# Side-chain replacements in a minibinder against a DUF6894 domain-containing protein

The target is a DUF6894 domain-containing protein: MSEQLDGRRSWVMTRYFFHIRDGDDLVEDTEGVELQDHASAREEAIRAAREMLAEKLLLGERIDGELFEVTDESGRVVETIPFKSVMKI

The starting binder: PLSFEEMMRAAFEALRRYAEQRAAESGEEGEDEDELMSLFEILVDYLLRKMNGSSGSAWRAWWRAR

This is the structural model for those sequences.
């Protein structure tokens, strides 16, 4: 209940889109998913990136400069999570 | 069905392959212990989740549906 100061309904879910960017290539998430807030979308992107890395390693694929571009419904990028950033350091 | 021991072997094999690919690509980059440890943890976590039948992240479910 963090948005009472604004007087708006703060429990409304926001739809986030998890696009995958690899250089010039963009794989668009056309469905999106409703999540509580920005922090929830960030956590989901990090979890997804860990899964993507694991799958690539098991398949013998290269770990390149891929990243998630997380956008809101208006198409505004709210988070950018490089897959490598979840390797920590 | 994979045993825990077999999953650990798969994780080590995947890391060995990764290190070989990096060496071939760069020719000079040695093993980075911190990176390899991080990737090992990510691999083991992933494999344990698959063995237990846990669902993946919501992103993966959406993306695969496409």
């Amino acid at each position: 209940m963090s948005e009472q100061l604004d007087g708006r309904r703060s429990w409304v879910m926001t739809r986030y889109f998890f696009h995958i960017r690899d250089g010039d290539d963009l794989v668009e998430d056309t469905e999106g998913v409703e999540l509580q807030d920005h922090a929830s979308a960030r956590e989901e992107a990090i979890r997804a990136a860990r899964e993507m890395l694991a799958e690539k390693l098991l398949l013998g694929e290269r770990i390149d400069g891929e990243l998630f571009e997380v956008t809101d419904e208006s198409g505004r990028v709210v988070e950018t999570i490089p897959f490598k950033s979840v390797m920590k350091i | 069905p994979l045993s825990f021991e077999e999953m650990m072997r798969a994780a080590f094999e995947a890391l060995r392959r990764y290190a070989e690919q990096r060496a071939a690509e760069s020719g000079e980059e040695g093993e980075d212990e911190d990176e390899l440890m991080s990737l090992f943890e990510i691999l083991v976590d992933y494999l344990l989740r698959k063995m237990n039948g846990s669902s993946g992240s919501a992103w993966r479910a959406w993306w695969r549906a496409r």

Every structure and binding outcome here is a computed prediction, and none has been measured.

## Variant 1: G56->S + W59->Y

With G56->S + W59->Y, the predicted interaction is essentially undisturbed, and the starting design remains the current lead. In binder helix 3, W59 lies against target F18, A48 and F68, whereas the smaller tyrosine keeps only A48. The new loop serine just grazes target E51. The lost packing carries no evident cost.

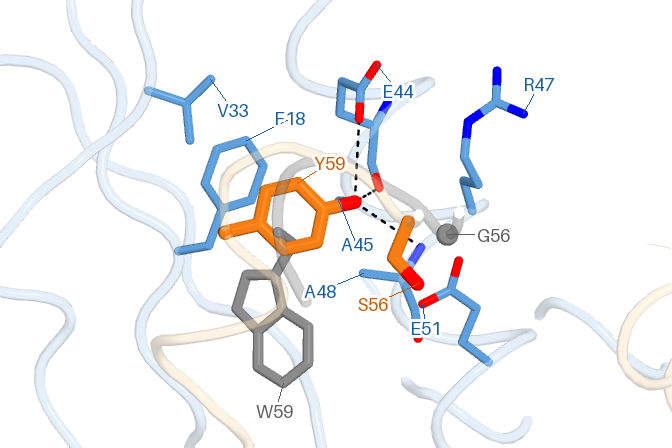
W59->Y + G56->S near target F18, A48 and E51, with old side chains gray, new ones orange and target residues blue. Only one of the repeated predictions is pictured each time, with dashes for its possible hydrogen bonds; only those that persist from model to model count as bonds in the text.

## Variant 2: L43->F + R49->K

The pair under evaluation is L43->F + R49->K, and the result is a looser predicted binder than the current lead. In binder helix 2, phenylalanine meets target A54, L57 and L58 as leucine does, but binder A14, R17 and Y46 lose contact with target L58, suggesting that the ring crowds its neighbors. Lysine gives up only glancing contacts with target R47 and E51.

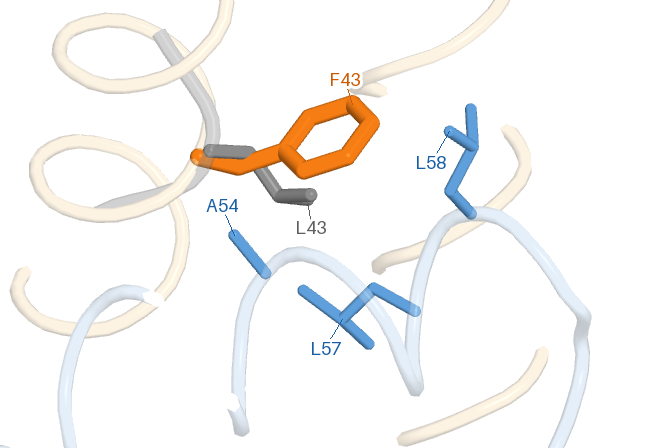
L43->F beside target A54, L57 and L58.

## Variant 3: L43->I + S55->L + W62->F

Once L43->I + S55->L + W62->F is introduced, the binder is predicted to bind more tightly and becomes the current lead. Isoleucine preserves the contacts with target A54, L57 and L58. The loop leucine reaches target E51, where serine has no steady partner, and phenylalanine in helix 3 trades target F18 for the nonpolar I20 and V27. The pose also shifts, and the backbone of binder G56 gains a hydrogen bond to target E51, so no single replacement can take the credit.

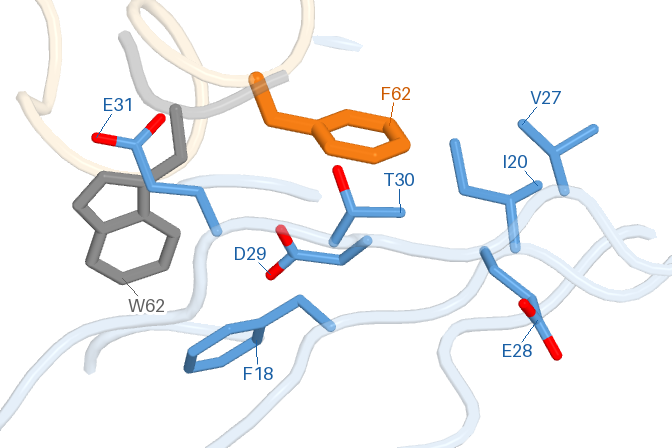
W62->F near target F18, I20 and V27.

## Variant 4: R49->E + W59->R + F62->R

R49->E + W59->R + F62->R leaves modelled binding about the same, so the current lead stays. Helix 3 exchanges aromatic packing for salt bridges, from binder R59 to target E44 and from binder R62 to target D29 and E31. Repulsion may offset these gains: binder R59 approaches target R47, while position 49 swaps one like-charged target neighbor, R47, for another, E51.

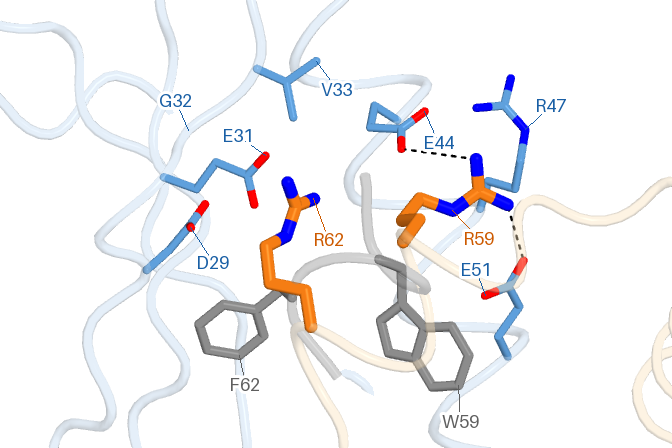
W59->R + F62->R near target D29, E31, E44 and R47.

## Variant 5: L55->K + A61->Y + W63->D

Here L55->K + A61->Y + W63->D gives about as tight a predicted binder as the current lead, which is retained. Lysine loses leucine's contact with target E51, and aspartate loses tryptophan's with target E55. The tyrosine in helix 3 only brushes target V33 and E44. Apparently the lost contacts are dispensable in this setting.

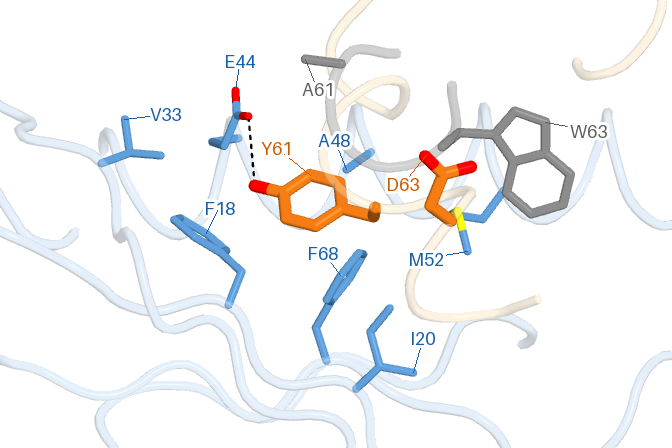
A61->Y + W63->D near target F18, V33 and E44, with the old binder superimposed on the new pose.

## Variant 6: A14->I + I42->Q

Once A14->I + I42->Q is made, predicted binding is far looser, and no reliable pose emerges. In the current lead, A14 of helix 1 sits against target L57 and L58, and I42 of helix 2 against target R50 and A54. Extra bulk at the first site and a polar amide at the second could both disrupt close packing.

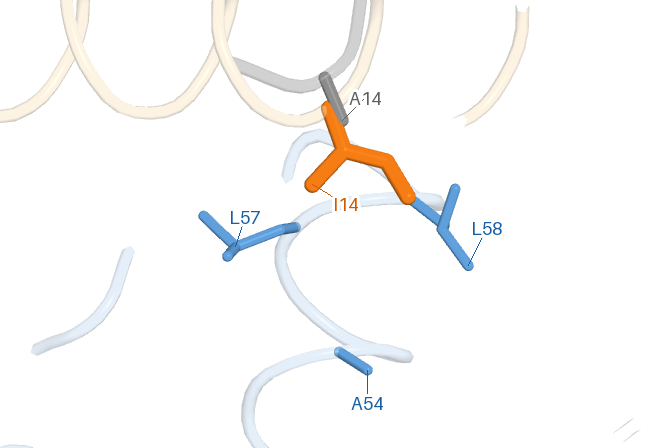
A14->I near target A54, L57 and L58, with the variant superimposed on the earlier design's pose.

## Variant 7: A14->I + F62->I

Due to A14->I + F62->I, the predicted interaction is undermined. Binder I14 still meets target L57 and L58, but binder L39 and I43 lose contacts on that helix, as though wedged away. Binder position 62 keeps target I20 and exchanges V27 for F68. Since variant 6 shares A14->I and fares much worse, its glutamine probably does harm of its own.

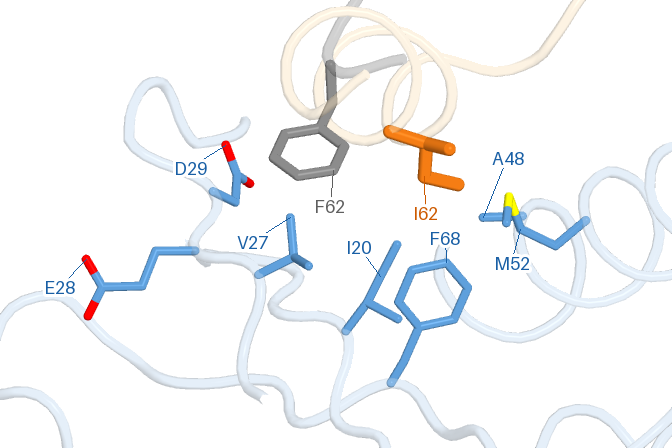
F62->I near target I20, V27 and F68.

## Variant 8: Y46->F + W59->Y

Evaluating Y46->F + W59->Y yields a tighter predicted binder, which becomes the current lead. Without its hydroxyl, binder position 46 in helix 2 loses target E55 but still covers E51, A54 and L58. Binder Y59 keeps tryptophan's contacts with target E51 and M52, leaves A48, and takes over the hydrogen bond to E55. W59->Y brings no gain in variant 1, so any benefit seems to depend on its surroundings.

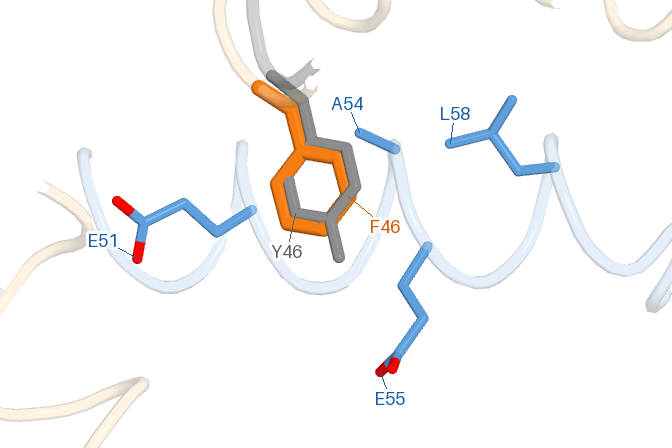
Y46->F beside target E51, A54, E55 and L58.

## Variant 9: F46->L + F62->L

With F46->L + F62->L in place, the binder is expected to bind more loosely. Binder L46 touches target E55 but no longer L58, and binder L62 trades target V27 and M52 for D29 and F68. Leucine keeps both sites nonpolar, but probably cannot span the surfaces that the rings cover.

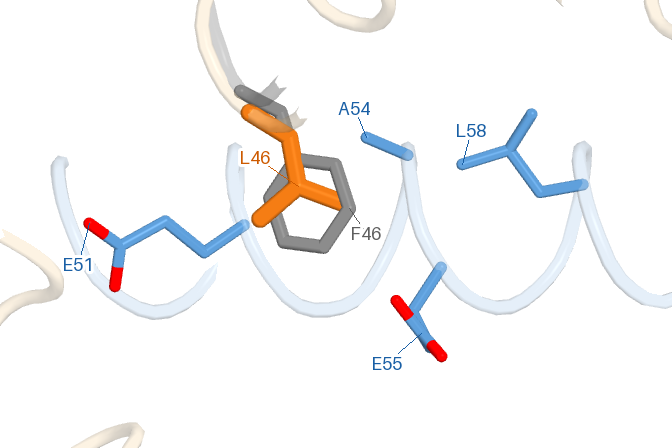
F46->L beside target E51, A54, E55 and L58.

## Variant 10: E25->I + L55->P

E25->I + L55->P weakens the modelled interaction. In binder helix 1, isoleucine touches target R62 but cannot form glutamate's salt bridge with it. Proline loses the loop leucine's contact with target E51, and its restricted backbone may explain why nearby binder S57 releases target V33 and E44.

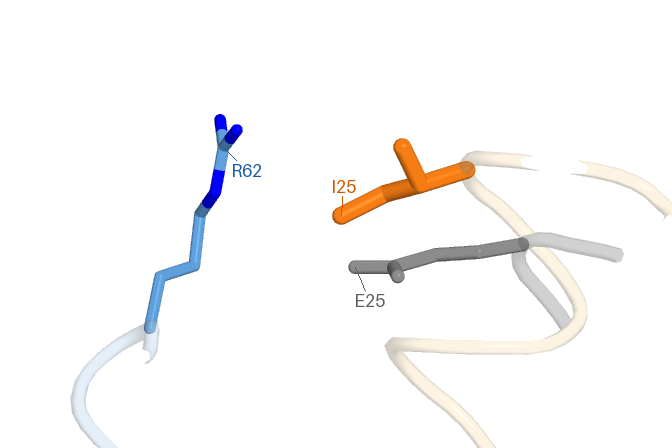
E25->I beside target R62.

## Variant 11: I43->V + L55->E + Y59->R

The combination tested is I43->V + L55->E + Y59->R, and it gives a looser predicted binder than the current lead. Valine keeps isoleucine's partners. The loop glutamate loses target E51, perhaps through repulsion. Arginine leaves tyrosine's site on target E51, M52 and E55 to form salt bridges with target D29 and E31, which apparently fail to repay the losses.

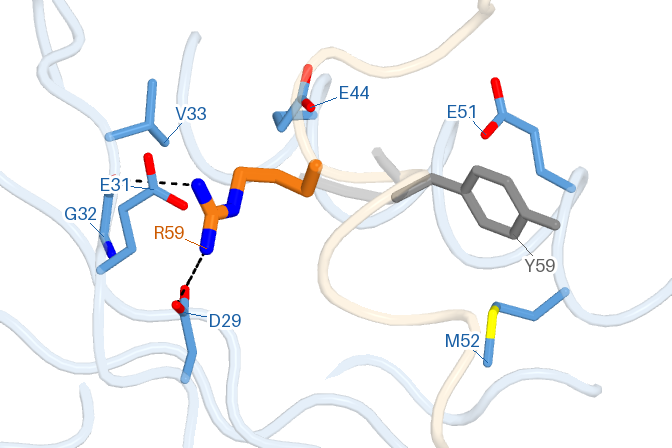
Y59->R near target D29, E31, E51 and M52.

## Variant 12: L39->S + F46->Y

Once L39->S + F46->Y is introduced, computed binding is far looser, and the binder cannot be placed with confidence. In the current lead, L39 of helix 2 nestles against target L53, L57 and M87, a greasy patch that a small polar serine would fill poorly. Earlier leads accommodate tyrosine at position 46, making serine the likelier cause.

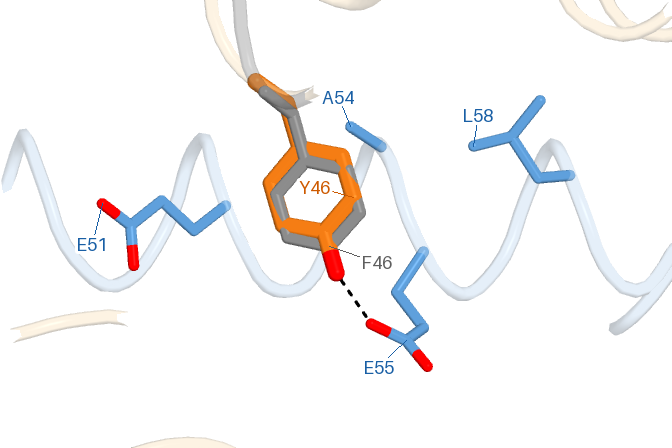
F46->Y with target E51, A54, E55 and L58.

## Variant 13: A14->I + L47->V

Due to A14->I + L47->V, the predicted interaction is severely undermined. Binder I14 loses alanine's contact with target L57, and the shorter valine in helix 2 scarcely reaches target L58. Binder R17 also loses its hydrogen bonds to the backbone of both leucines. The larger residue at position 14 may again be holding the helices apart.

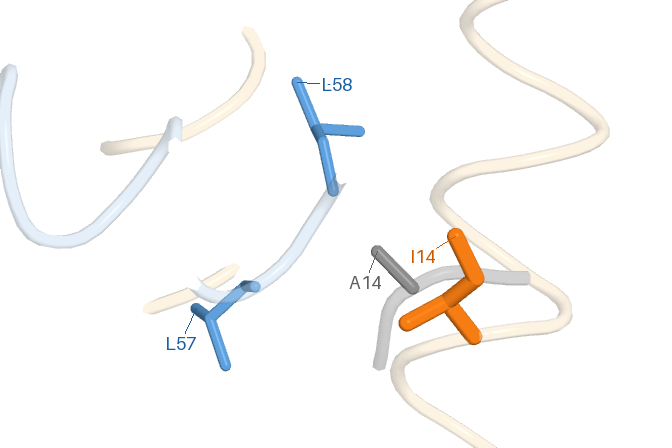
A14->I beside target L57 and L58.

## Variant 14: Y18->F + F46->R + S57->H

Testing Y18->F + F46->R + S57->H produces a far looser predicted binder with no dependable pose. In the current lead, Y18 rests on target L57 and I63, F46 on target E51, A54 and L58, and S57 on target V33 and E44. A charge in phenylalanine's largely nonpolar seat is a plausible problem, but the three effects cannot be separated.

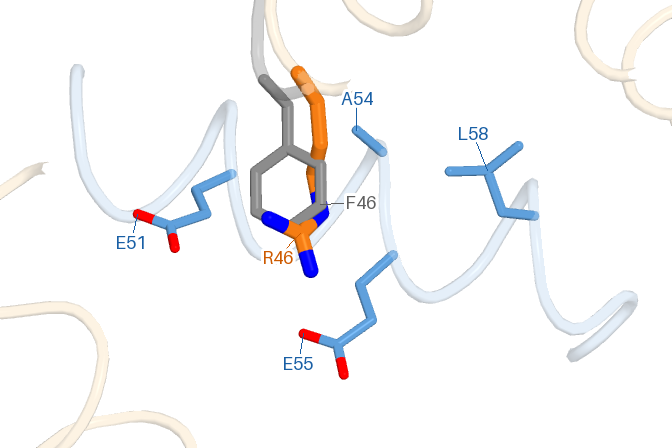
F46->R with target E51, A54, E55 and L58.

## Variant 15: S38->V + G56->S + A58->P

Once it carries S38->V + G56->S + A58->P, the binder is predicted to bind more tightly and becomes the current lead. In helix 2, valine exchanges serine's hydrogen bond to the target M87 backbone for nonpolar contact with M87 and I89. The loop serine touches target A48 and adds a side-chain hydrogen bond to E51. Proline extends alanine's packing to target A48 and F68, and may steady the start of helix 3. Any of these could contribute.

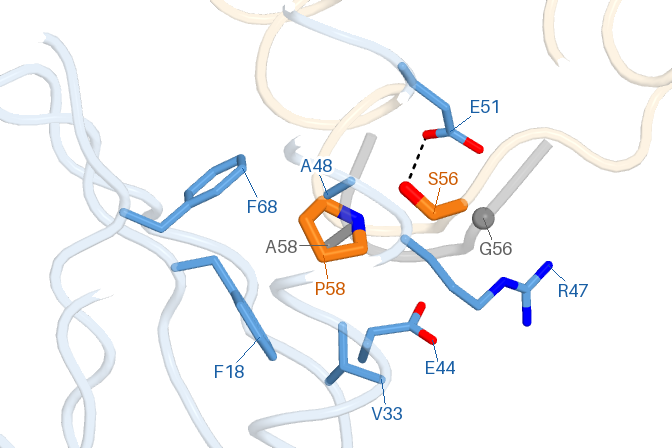
A58->P + G56->S near target F18, E44, A48, E51 and F68.

## Variant 16: L47->F + L55->R

L47->F + L55->R greatly weakens the modelled interaction. Phenylalanine still meets target L58, but arginine loses leucine's contact with target E51. Neighboring binder S56 loses target A48 and its own backbone hydrogen bond to target E51. A disturbed loop or a crowding ring may be responsible, though the contacts do not fully explain so large a drop.

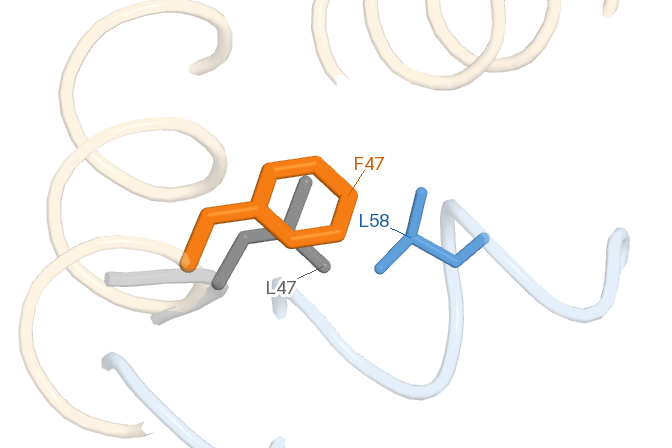
L47->F beside target L58.

## Variant 17: E25->W + P58->W

The pair examined is E25->W + P58->W, and the result is a looser predicted binder than the current lead. Binder W25 finds no steady partner, forfeiting the salt bridge to target R62. Binder W58 adds target I20 and M52 to proline's contacts, while binder F46 and S56 lose some packing. A larger footprint at one site need not improve the whole.

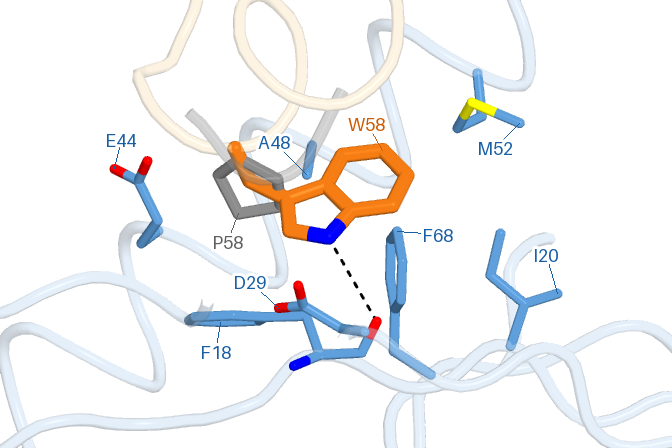
P58->W near target F18, I20, A48, M52 and F68.

## Variant 18: I42->F + L47->N + R66->T

With I42->F + L47->N + R66->T in place, the binder is expected to bind much as before, and the current lead stays. Phenylalanine trades target A54 for L53 and M87. Asparagine only skims target L58, and the terminal threonine drops arginine's salt bridge to target E55. New nonpolar packing may balance those losses.

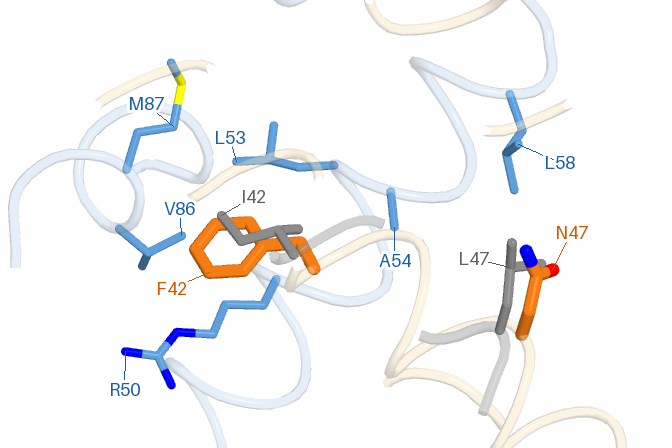
I42->F + L47->N near target R50, L53, L58 and M87.

## Variant 19: D34->R + W63->E

Due to D34->R + W63->E, the predicted interaction is reinforced, and this variant becomes the current lead. In helix 2, the long arginine reaches target I89, where aspartate has no steady contact. In helix 3, glutamate removes a tryptophan that only grazes target E55. The added packing may help, but neither replacement is tested alone.

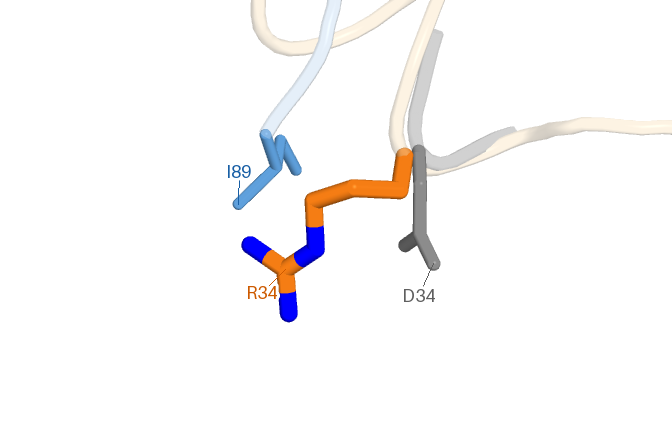
D34->R beside target I89.

## The resulting design

The best design overall is variant 19, which also carries the replacements of variants 3, 8 and 15. It has a confidently modelled interface and is predicted to bind far better than the start.

Its sequence: PLSFEEMMRAAFEALRRYAEQRAAESGEEGEDERELMVLFEIIVDFLLRKMNGSLSSPYRAFERAR

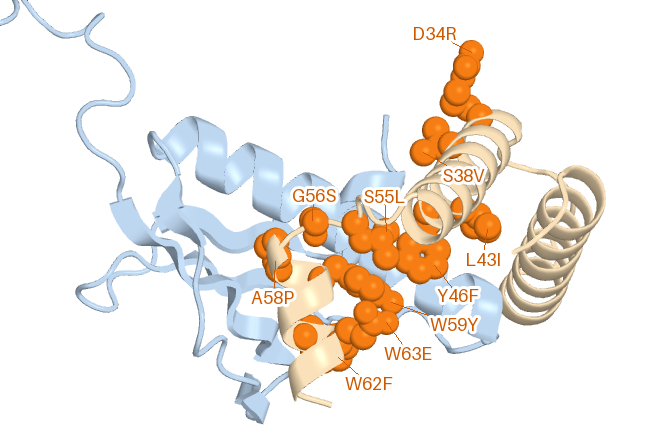
The whole final complex, with the target pale blue, the binder pale orange and side chains that differ from the start as orange spheres.

## What this target wants from a binder

The predictions favor a closely fitted nonpolar surface against target A54, L57, L58 and M87. The binder supplies it with a small A14, aliphatic V38, L39 and I43, a hydrophobic residue at 42, and aromatic Y18 and F46. Around this core, binder R17 hydrogen-bonds to the target backbone, binder E41 and D45 pair with target R50, and binder R34 reaches target I89.

In the binder's loop and helix 3, the favored combination places L55 and S56 at target E51, P58 at target F18 and A48, Y59 at target E55, and F62 at target I20 and M52. Binder position 63 needs no aromatic ring.

The predictions disfavor variants with more bulk at binder positions 14 or 43, polar or charged residues at 39, 42 or 46, aliphatic replacements for F46 or F62, or loss of E25. Exchanging helix 3 aromatics for salt bridges brings no predicted gain. Because every replacement comes with others, each of these preferences remains an inference.